The target is a DNA-binding protein from Hyphomicrobiaceae, and the sequence used here may be just one domain of it. Its binding site combines an extended loop near the N-terminus, one face of the following helix, and a pair of strands joined by a turn.

Target sequence: MNADPILETEPPLAPLAVAPDIAAKIAGVGRTTIYASIASGQLRSLKIGNRRLIMVEWIREWLASAEQSSPEGSGNAR

The binder is a 73-residue minibinder that meets this site with two helices.

Starting sequence: SRREEILEFREEIHRELSEILADVEAMIAARKAKKKRSKKIKEEIKKLERDKKILKALMRGNNEPFDEQLAAA

The predicted pose of the binder on its target:
Amino acid sequence: MNADPILETEPPLAPLAVAPDIAAKIAGVGRTTIYASIASGQLRSLKIGNRRLIMVEWIREWLASAEQSSPEGSGNAR
Amino acid sequence: SRREEILEFREEIHRELSEILADVEAMIAARKAKKKRSKKIKEEIKKLERDKKILKALMRGNNEPFDEQLAAA
Repeated sequence: MNADPILETEPPLAPLAVAPDIAAKIAGVGRTTIYASIASGQLRSLKIGNRRLIMVEWIREWLASAEQSSPEGSGNAR
Repeated sequence: SRREEILEFREEIHRELSEILADVEAMIAARKAKKKRSKKIKEEIKKLERDKKILKALMRGNNEPFDEQLAAA
């Protein structure tokens, strides 16, 4: 079970889809990093018309992937 | 406060989704305006109309139940 309370949200607030600039704010990274991760396929996205949307759930999965390779005691995700 | 920040954040999200909705509607209108509607154009319209439905559902904040079948695709 995931015991990180900071990333847990109440069920009424999920699921959200956000534009890449908001995804950058959520993840704490630059916009360039978000676009690069979408292009590489590391960050999953949904194409709506000619735009990209990212489910908040996918941001969490992406951050969790980065964390699994981190040493113990480091809480920061890229 | 944290509540105010969350509400402003959700408003920002809604505003951006509204912009994308306008783009999708314009794309649909442009394709419907074409004199010849090939099979490919008709399929594109169908895709865009599904995209519009998904986007509207996201914008309502799940007043409609989030489609269980999206998860089961």

Nothing here was measured: all structures and all effects on binding are a model's predictions.

At the outset, binder helix 1 lays Phe9, Ile13 and Glu16 against target Ile22, and Leu17 and Ile20 against target Leu53. Salt bridges join binder Glu12 to target Lys25 and binder Asp23 to target Arg51. From helix 2, Asp51 and Leu55 meet target Ile48, and Leu58 meets target Ala17. Each candidate is made from, and compared with, the best design so far, called the working design.

Candidate 1 is p.Lys47Arg/p.Pro65Glu/p.Gln69Glu, and the modelled interaction gets stronger. In helix 2, Pro65 has no lasting contact with the target, whereas Glu65 lies against Ala14 and Leu16 of the target loop. The binder shifts, and its Asn62 now touches target Leu16 and hydrogen-bonds to the backbone of target Ala17. Binder positions 47 and 69 stay unengaged. Proline disrupts helices, so its removal may let this segment settle against the loop, though no replacement is tested alone. This becomes the working design.

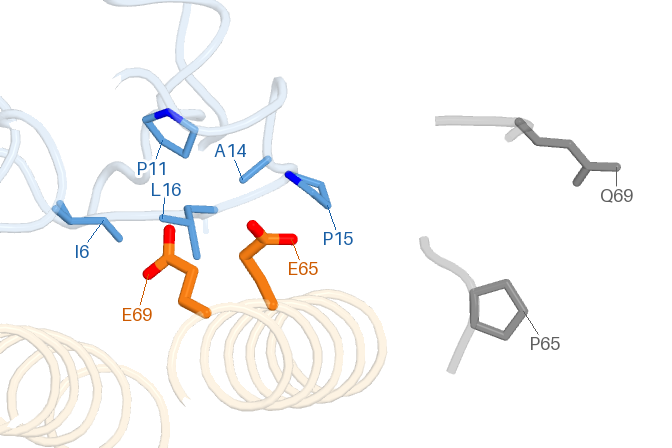
The p.Pro65Glu/p.Gln69Glu replacements near target Ala14, Pro15 and Leu16, with the old binder laid onto the new pose, old side chains gray, new ones orange and target residues blue. Here and below, any dashes link polar atoms that lie close in one sampled model; the text goes by what most predictions agree on, which may be fewer bonds.

Candidate 2, p.Ile6Gly/p.Ile13Gln/p.Glu69Arg, brings a large predicted loss. Binder Ile13 spans target Val18 and Ile22, but glutamine keeps only Val18. The binder moves, losing the Asn62 hydrogen bond and the loop contacts of Glu65. A polar amide probably suits this hydrophobic patch poorly, and glycine may loosen helix 1 even though binder position 6 makes no steady contact.

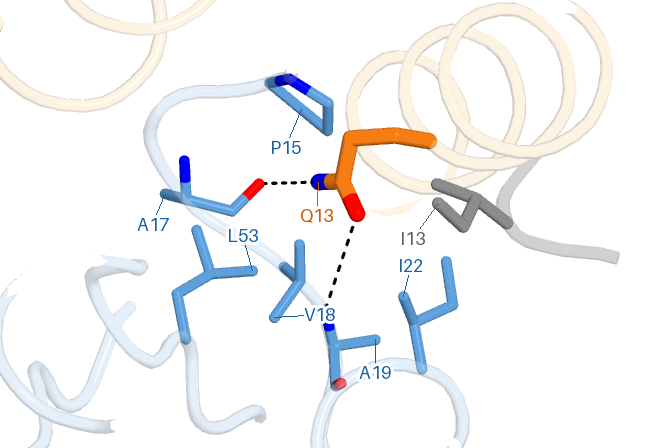
The p.Ile13Gln replacement beside target Val18 and Ile22.

With p.Met27Tyr/p.Leu58Asn/p.Glu65Ser, candidate 3 is a much poorer predicted binder. In the working design, Met27 covers the target turn at Gly49 and Asn50, Leu58 rests on target Ala17 and Met55, and Glu65 meets the loop. The candidate cannot be placed reliably, so its contacts are unknown. Putting polar asparagine on a nonpolar surface is one plausible cost.

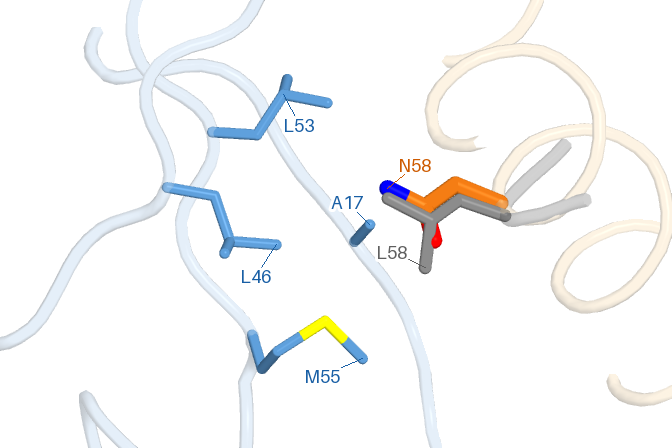
The p.Leu58Asn replacement near target Ala17 and Met55, overlaid on the earlier design's pose.

Candidate 4 carries p.Phe9Val/p.Asp23Ser/p.Glu69Pro, and predicted affinity is lower. Binder Phe9 reaches target Ile22 and Ile26, which the shorter valine does not. Serine gives up the salt bridge from binder Asp23 to target Arg51. Proline may also disturb the end of helix 2, where Glu65 loses target Leu16. Any of these could contribute.

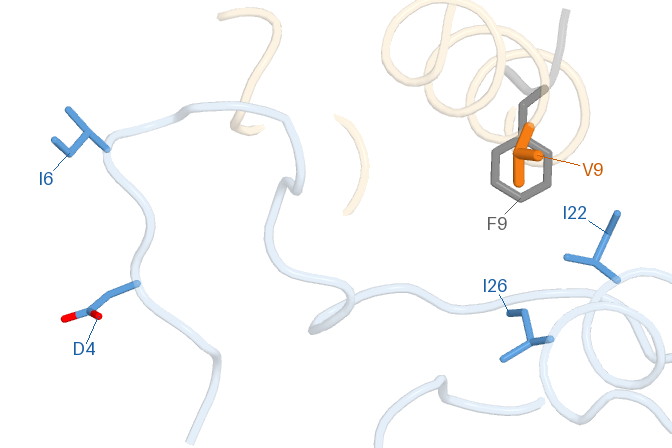
The p.Phe9Val replacement with target Ile22 and Ile26.

Candidate 5, p.Arg10Lys/p.Ile13Val, is predicted to be beneficial. Valine is one carbon smaller than isoleucine but remains hydrophobic and, unlike glutamine, keeps both target Val18 and Ile22. Binder position 10 has no regular partner before or after. Elsewhere, binder Phe9 loses target Ile26 and binder Glu65 loses target Leu16, so the contacts do not explain the gain. Both replacements enter the working design.

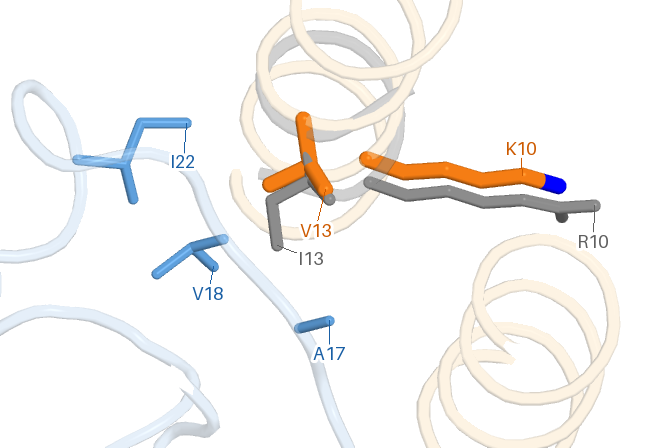
The p.Arg10Lys/p.Ile13Val replacements with target Ala17, Val18 and Ile22.

In candidate 6, p.Glu16Met/p.Leu48Ala/p.Asp51His, the modelled interaction gets much weaker. Binder Glu16 and Asp51 hydrogen-bond to the target backbone at Ala19 and Gly49, respectively, while binder Leu48 only grazes Gly49. No dependable binding geometry emerges for the candidate. Methionine lacks glutamate's acceptor oxygens, and histidine may fit the target turn less well than compact aspartate, but their effects cannot be separated.

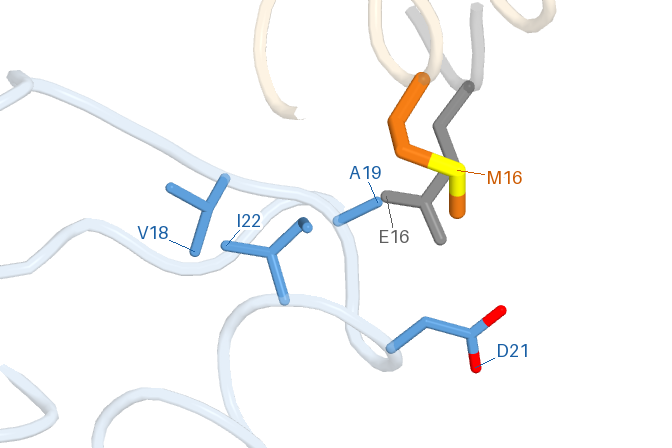
The p.Glu16Met replacement near target Ala19, Asp21 and Ile22.

Candidate 7 introduces p.Phe9Leu/p.Asn62Trp/p.Glu65Phe, for a predicted loss. In the working design, Phe9 contacts target Asp4, Ile6, Leu16 and Ile22; leucine merely brushes Ile22. Binder Trp62 keeps the backbone hydrogen bond and adds packing against target Ala17, Val18 and Val56. Binder position 65 switches from target Ala14 to Leu16, which binder Phe66 loses. The extra aromatic surface on helix 2 apparently fails to offset what is given up.

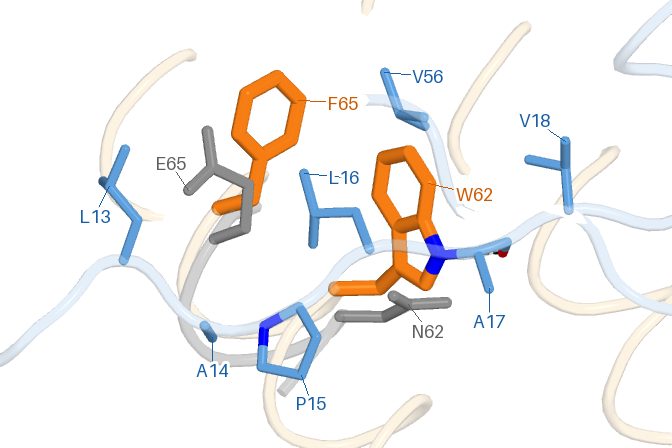
The p.Asn62Trp/p.Glu65Phe replacements along target Leu13 to Val18, with target Val56.

For candidate 8, p.Asn62Ile/p.Glu65Asp/p.Glu69Lys, predicted affinity is far lower. Binder Ile62 still touches target Leu16, but has no polar side-chain group, and the hydrogen bond to target Ala17 disappears. The shorter Asp65 leaves target Ala14 and only skims Leu13, while Lys69 loses faint contacts with target Ile6 and Thr9. A looser hold on the loop is the likely explanation.

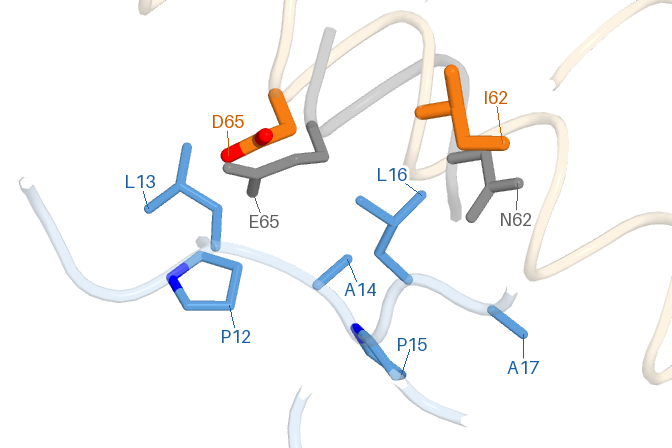
The p.Asn62Ile/p.Glu65Asp replacements along target Pro12 to Ala17.

Candidate 9, p.Phe9Asp/p.Leu17Met/p.Glu69Ser, is predicted to be deleterious. Small, charged aspartate retains none of the packing of binder Phe9. Methionine meets target Leu53 as leucine does, and serine makes only glancing contact with the loop. Binder Ile20 also loses target Leu53, and binder Phe66 loses target Leu16. The missing aromatic ring is the most obvious suspect.

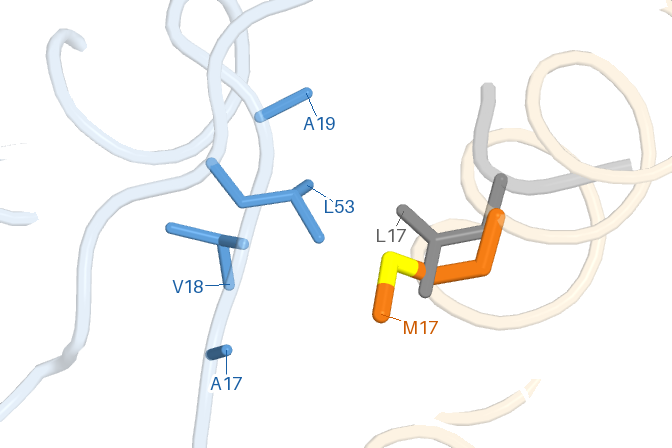
The p.Leu17Met replacement beside target Ala17, Val18 and Leu53.

The replacements p.Glu12Tyr/p.Val24Ala/p.Leu55Val make candidate 10 a poorer predicted binder. Tyrosine lies against target Ile22 and Lys25 but has no charge to preserve the salt bridge. Alanine falls short of target Ile48, although binder Val55 still reaches it. Along the target loop, contacts move from Leu16 toward Pro15. The lost charge pair and thinner cover over Ile48 may both matter.

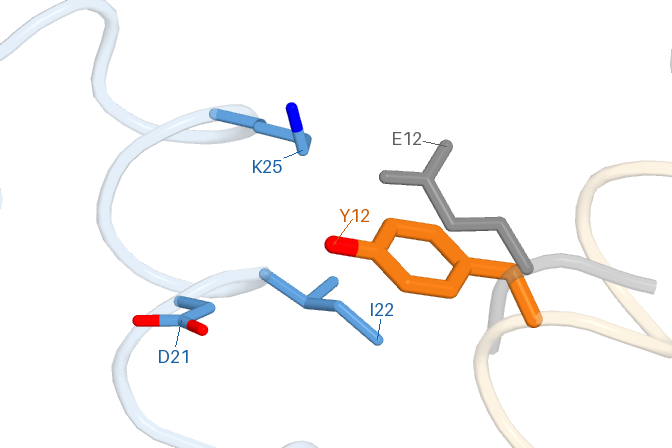
The p.Glu12Tyr replacement with target Asp21, Ile22 and Lys25.

Candidate 11 is p.Leu48Asp/p.Asn62Arg, and the predicted loss is large. The model finds no trustworthy arrangement of the complex. Long, charged arginine may be unable to reproduce the close fit of binder Asn62 to target Leu16 and Ala17. Binder Leu48 hardly meets the target, but aspartate is a poor helix former and could unsettle the binder itself.

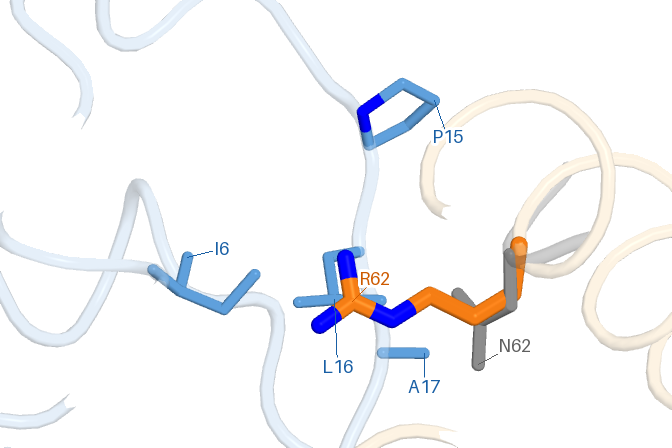
The p.Asn62Arg replacement near target Pro15, Leu16 and Ala17, overlaid on the earlier design's pose.

Candidate 12, p.Ile20Val/p.Leu48Trp/p.Leu55Tyr, has much lower predicted affinity. Binder Ile20 sits across target Ile48, Arg51 and Leu53, and binder Leu55 meets Ile48 from the other helix. The new side chains cannot be located with confidence. Trimming one aliphatic residue while adding bulky aromatics plausibly spoils the fit around the target strands.

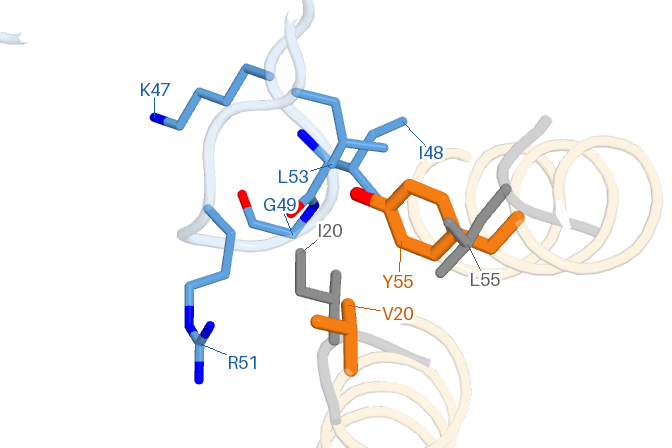
The p.Ile20Val/p.Leu55Tyr replacements around target Ile48, Arg51 and Leu53, overlaid on the earlier design's pose.

With p.Arg2Met/p.Leu48Ser/p.Leu58Ile in candidate 13, the modelled interaction gets weaker. Binder Leu58 contacts target Ala17 and Met55, whereas isoleucine meets target Leu53 instead. Light contacts at binder positions 2 and 48 vanish, and binder Val24 loses target Ile48. Isoleucine has leucine's size but branches nearer the backbone, so shape may count here as well as hydrophobicity.

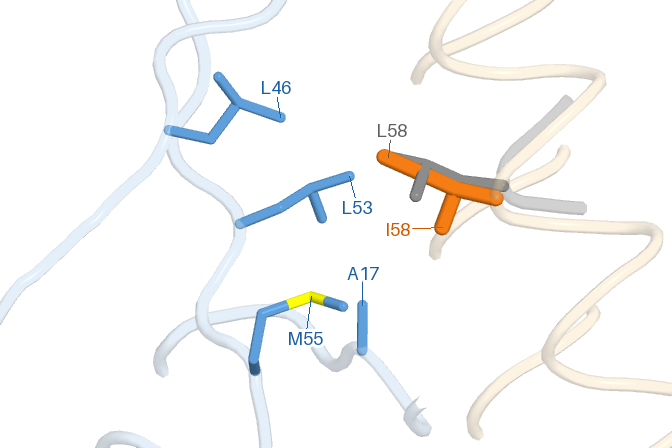
The p.Leu58Ile replacement among target Ala17, Leu46, Leu53 and Met55.

Candidate 14, p.Leu17Ser/p.Asp51Thr/p.Glu65Ile, is predicted to be strongly deleterious. The original residues contact target Leu53, the Ile48–Gly49 segment and Ala14, respectively. The candidate's placement is too uncertain to show what survives. Serine offers little hydrophobic surface, and threonine may not reproduce aspartate's hydrogen bond to the turn.

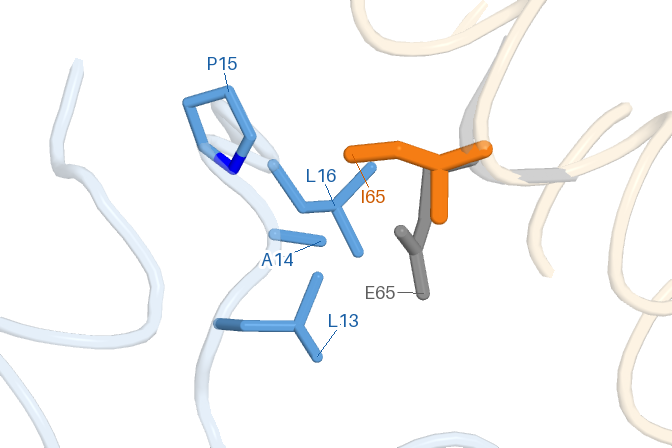
The p.Glu65Ile replacement beside target Leu13 to Leu16, overlaid on the earlier design's pose.

Candidate 15 carries p.Leu17Phe/p.Phe66Val/p.Glu69Met and is a far poorer predicted binder. Phenylalanine keeps target Leu53 and adds Ala17, while valine nearly lets go of target Leu16. The binder repositions, its Asn62 losing both packing and hydrogen bond, and its Glu65 losing target Ala14. The rigid ring may push the binder out of register, or the smaller residue at 66 may release the loop.

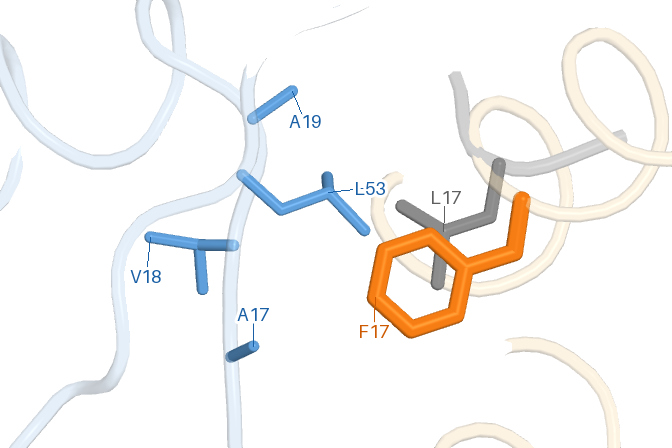
The p.Leu17Phe replacement with target Ala17, Val18 and Leu53.

Candidate 16, p.Arg2Lys/p.Glu16Gln/p.Glu65Asp, gives a predicted loss. Glutamine removes a negative charge close to target Asp21 and still touches target Ala19 and Ile22, but the hydrogen bond to the Ala19 backbone goes. Binder Lys2 rests on target Pro5, and binder Asp65 retains target Ala14. These mixed changes point to no clear cause.

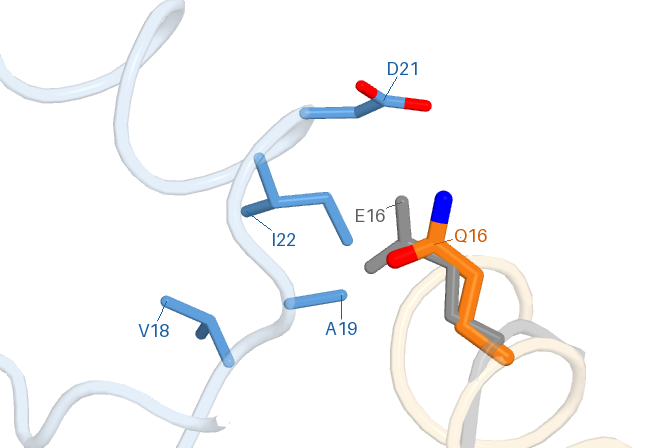
The p.Glu16Gln replacement near target Ala19, Asp21 and Ile22.

For candidate 17, p.His14Asn/p.Glu16Gly/p.Leu17Met, predicted affinity is higher. Binder Met17 reaches target Ala17 and Val18 as well as Leu53, leucine's only partner. Glycine gives up the hydrogen bond and most of the packing of binder Glu16, but also removes its charge near target Asp21. Binder position 14 stays off the interface, and binder Glu69 gains target Leu13. In candidate 9, methionine reaches only Leu53, so its wider contact seems to depend on context, perhaps on the room glycine leaves. All three replacements join the working design.

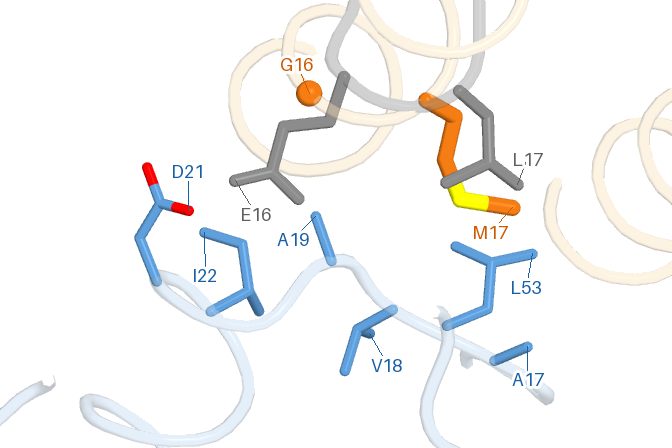
The p.Glu16Gly/p.Leu17Met replacements with target Ala17, Val18, Ala19, Asp21 and Leu53.

In candidate 18, p.Arg2Lys/p.Asn62Tyr/p.Glu65Gln, the modelled interaction gets far weaker. In the working design, Asn62 now lies on target Pro15 and hydrogen-bonds to the backbone of target Leu16 and Ala17. Binder Glu65 meets Leu16, and binder Arg2 just grazes target Leu13. The candidate yields no reliable placement, but tyrosine is probably too large to mimic asparagine against the loop.

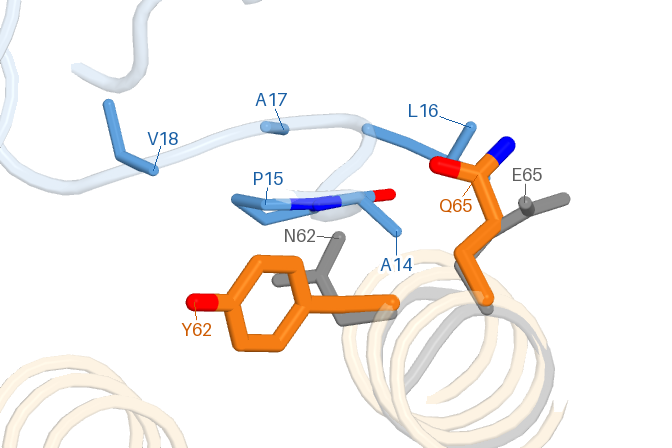
The p.Asn62Tyr/p.Glu65Gln replacements along target Ala14 to Val18, overlaid on the earlier design's pose.

The best design overall is candidate 17, a far better predicted binder than the start, with a confidently modelled interface. It accumulates the changes of candidates 1, 5 and 17: p.Arg10Lys/p.Ile13Val/p.His14Asn/p.Glu16Gly/p.Leu17Met/p.Lys47Arg/p.Pro65Glu/p.Gln69Glu.

Final sequence: SRREEILEFKEEVNRGMSEILADVEAMIAARKAKKKRSKKIKEEIKRLERDKKILKALMRGNNEEFDEELAAA

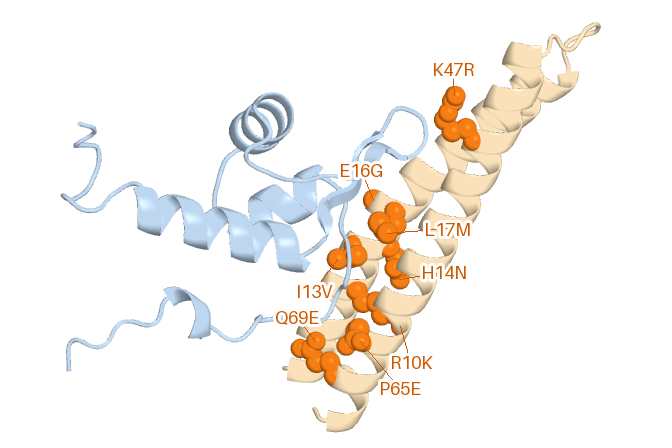
The whole final complex, with the target pale blue, the binder pale orange and side chains that differ from the start as orange spheres.

Because the replacements always come in groups, preferences at single positions are inferences. The predictions favor a hydrophobic stripe on binder helix 1: aromatic Phe9 against target Pro15 and Ile22, compact Val13 against target Val18 and Ile22, and flexible Met17 between the target loop and Leu53. Aliphatic binder residues Ile20, Val24, Ile54 and Leu55 surround target Ile48, while binder Met27 covers the turn and binder Leu58 fits target Ala17 and Met55. Glycine is accepted at binder position 16, at least alongside Asn14 and Met17.

Around this core, the predictions favor acidic residues at binder positions 12 and 23, facing target Lys25 and Arg51. They also favor short polar residues that hydrogen-bond to the target backbone, with binder Asp51 at the turn and binder Asn62 at the loop, supported by binder Glu65 and Phe66. The changes to avoid are those that accompany predicted losses in the binder: shrinking Phe9, placing polar residues at 13, 17 or 58, breaking the salt bridges, crowding the target strands with aromatics, and replacing Leu48, Asp51, Asn62 or Glu65.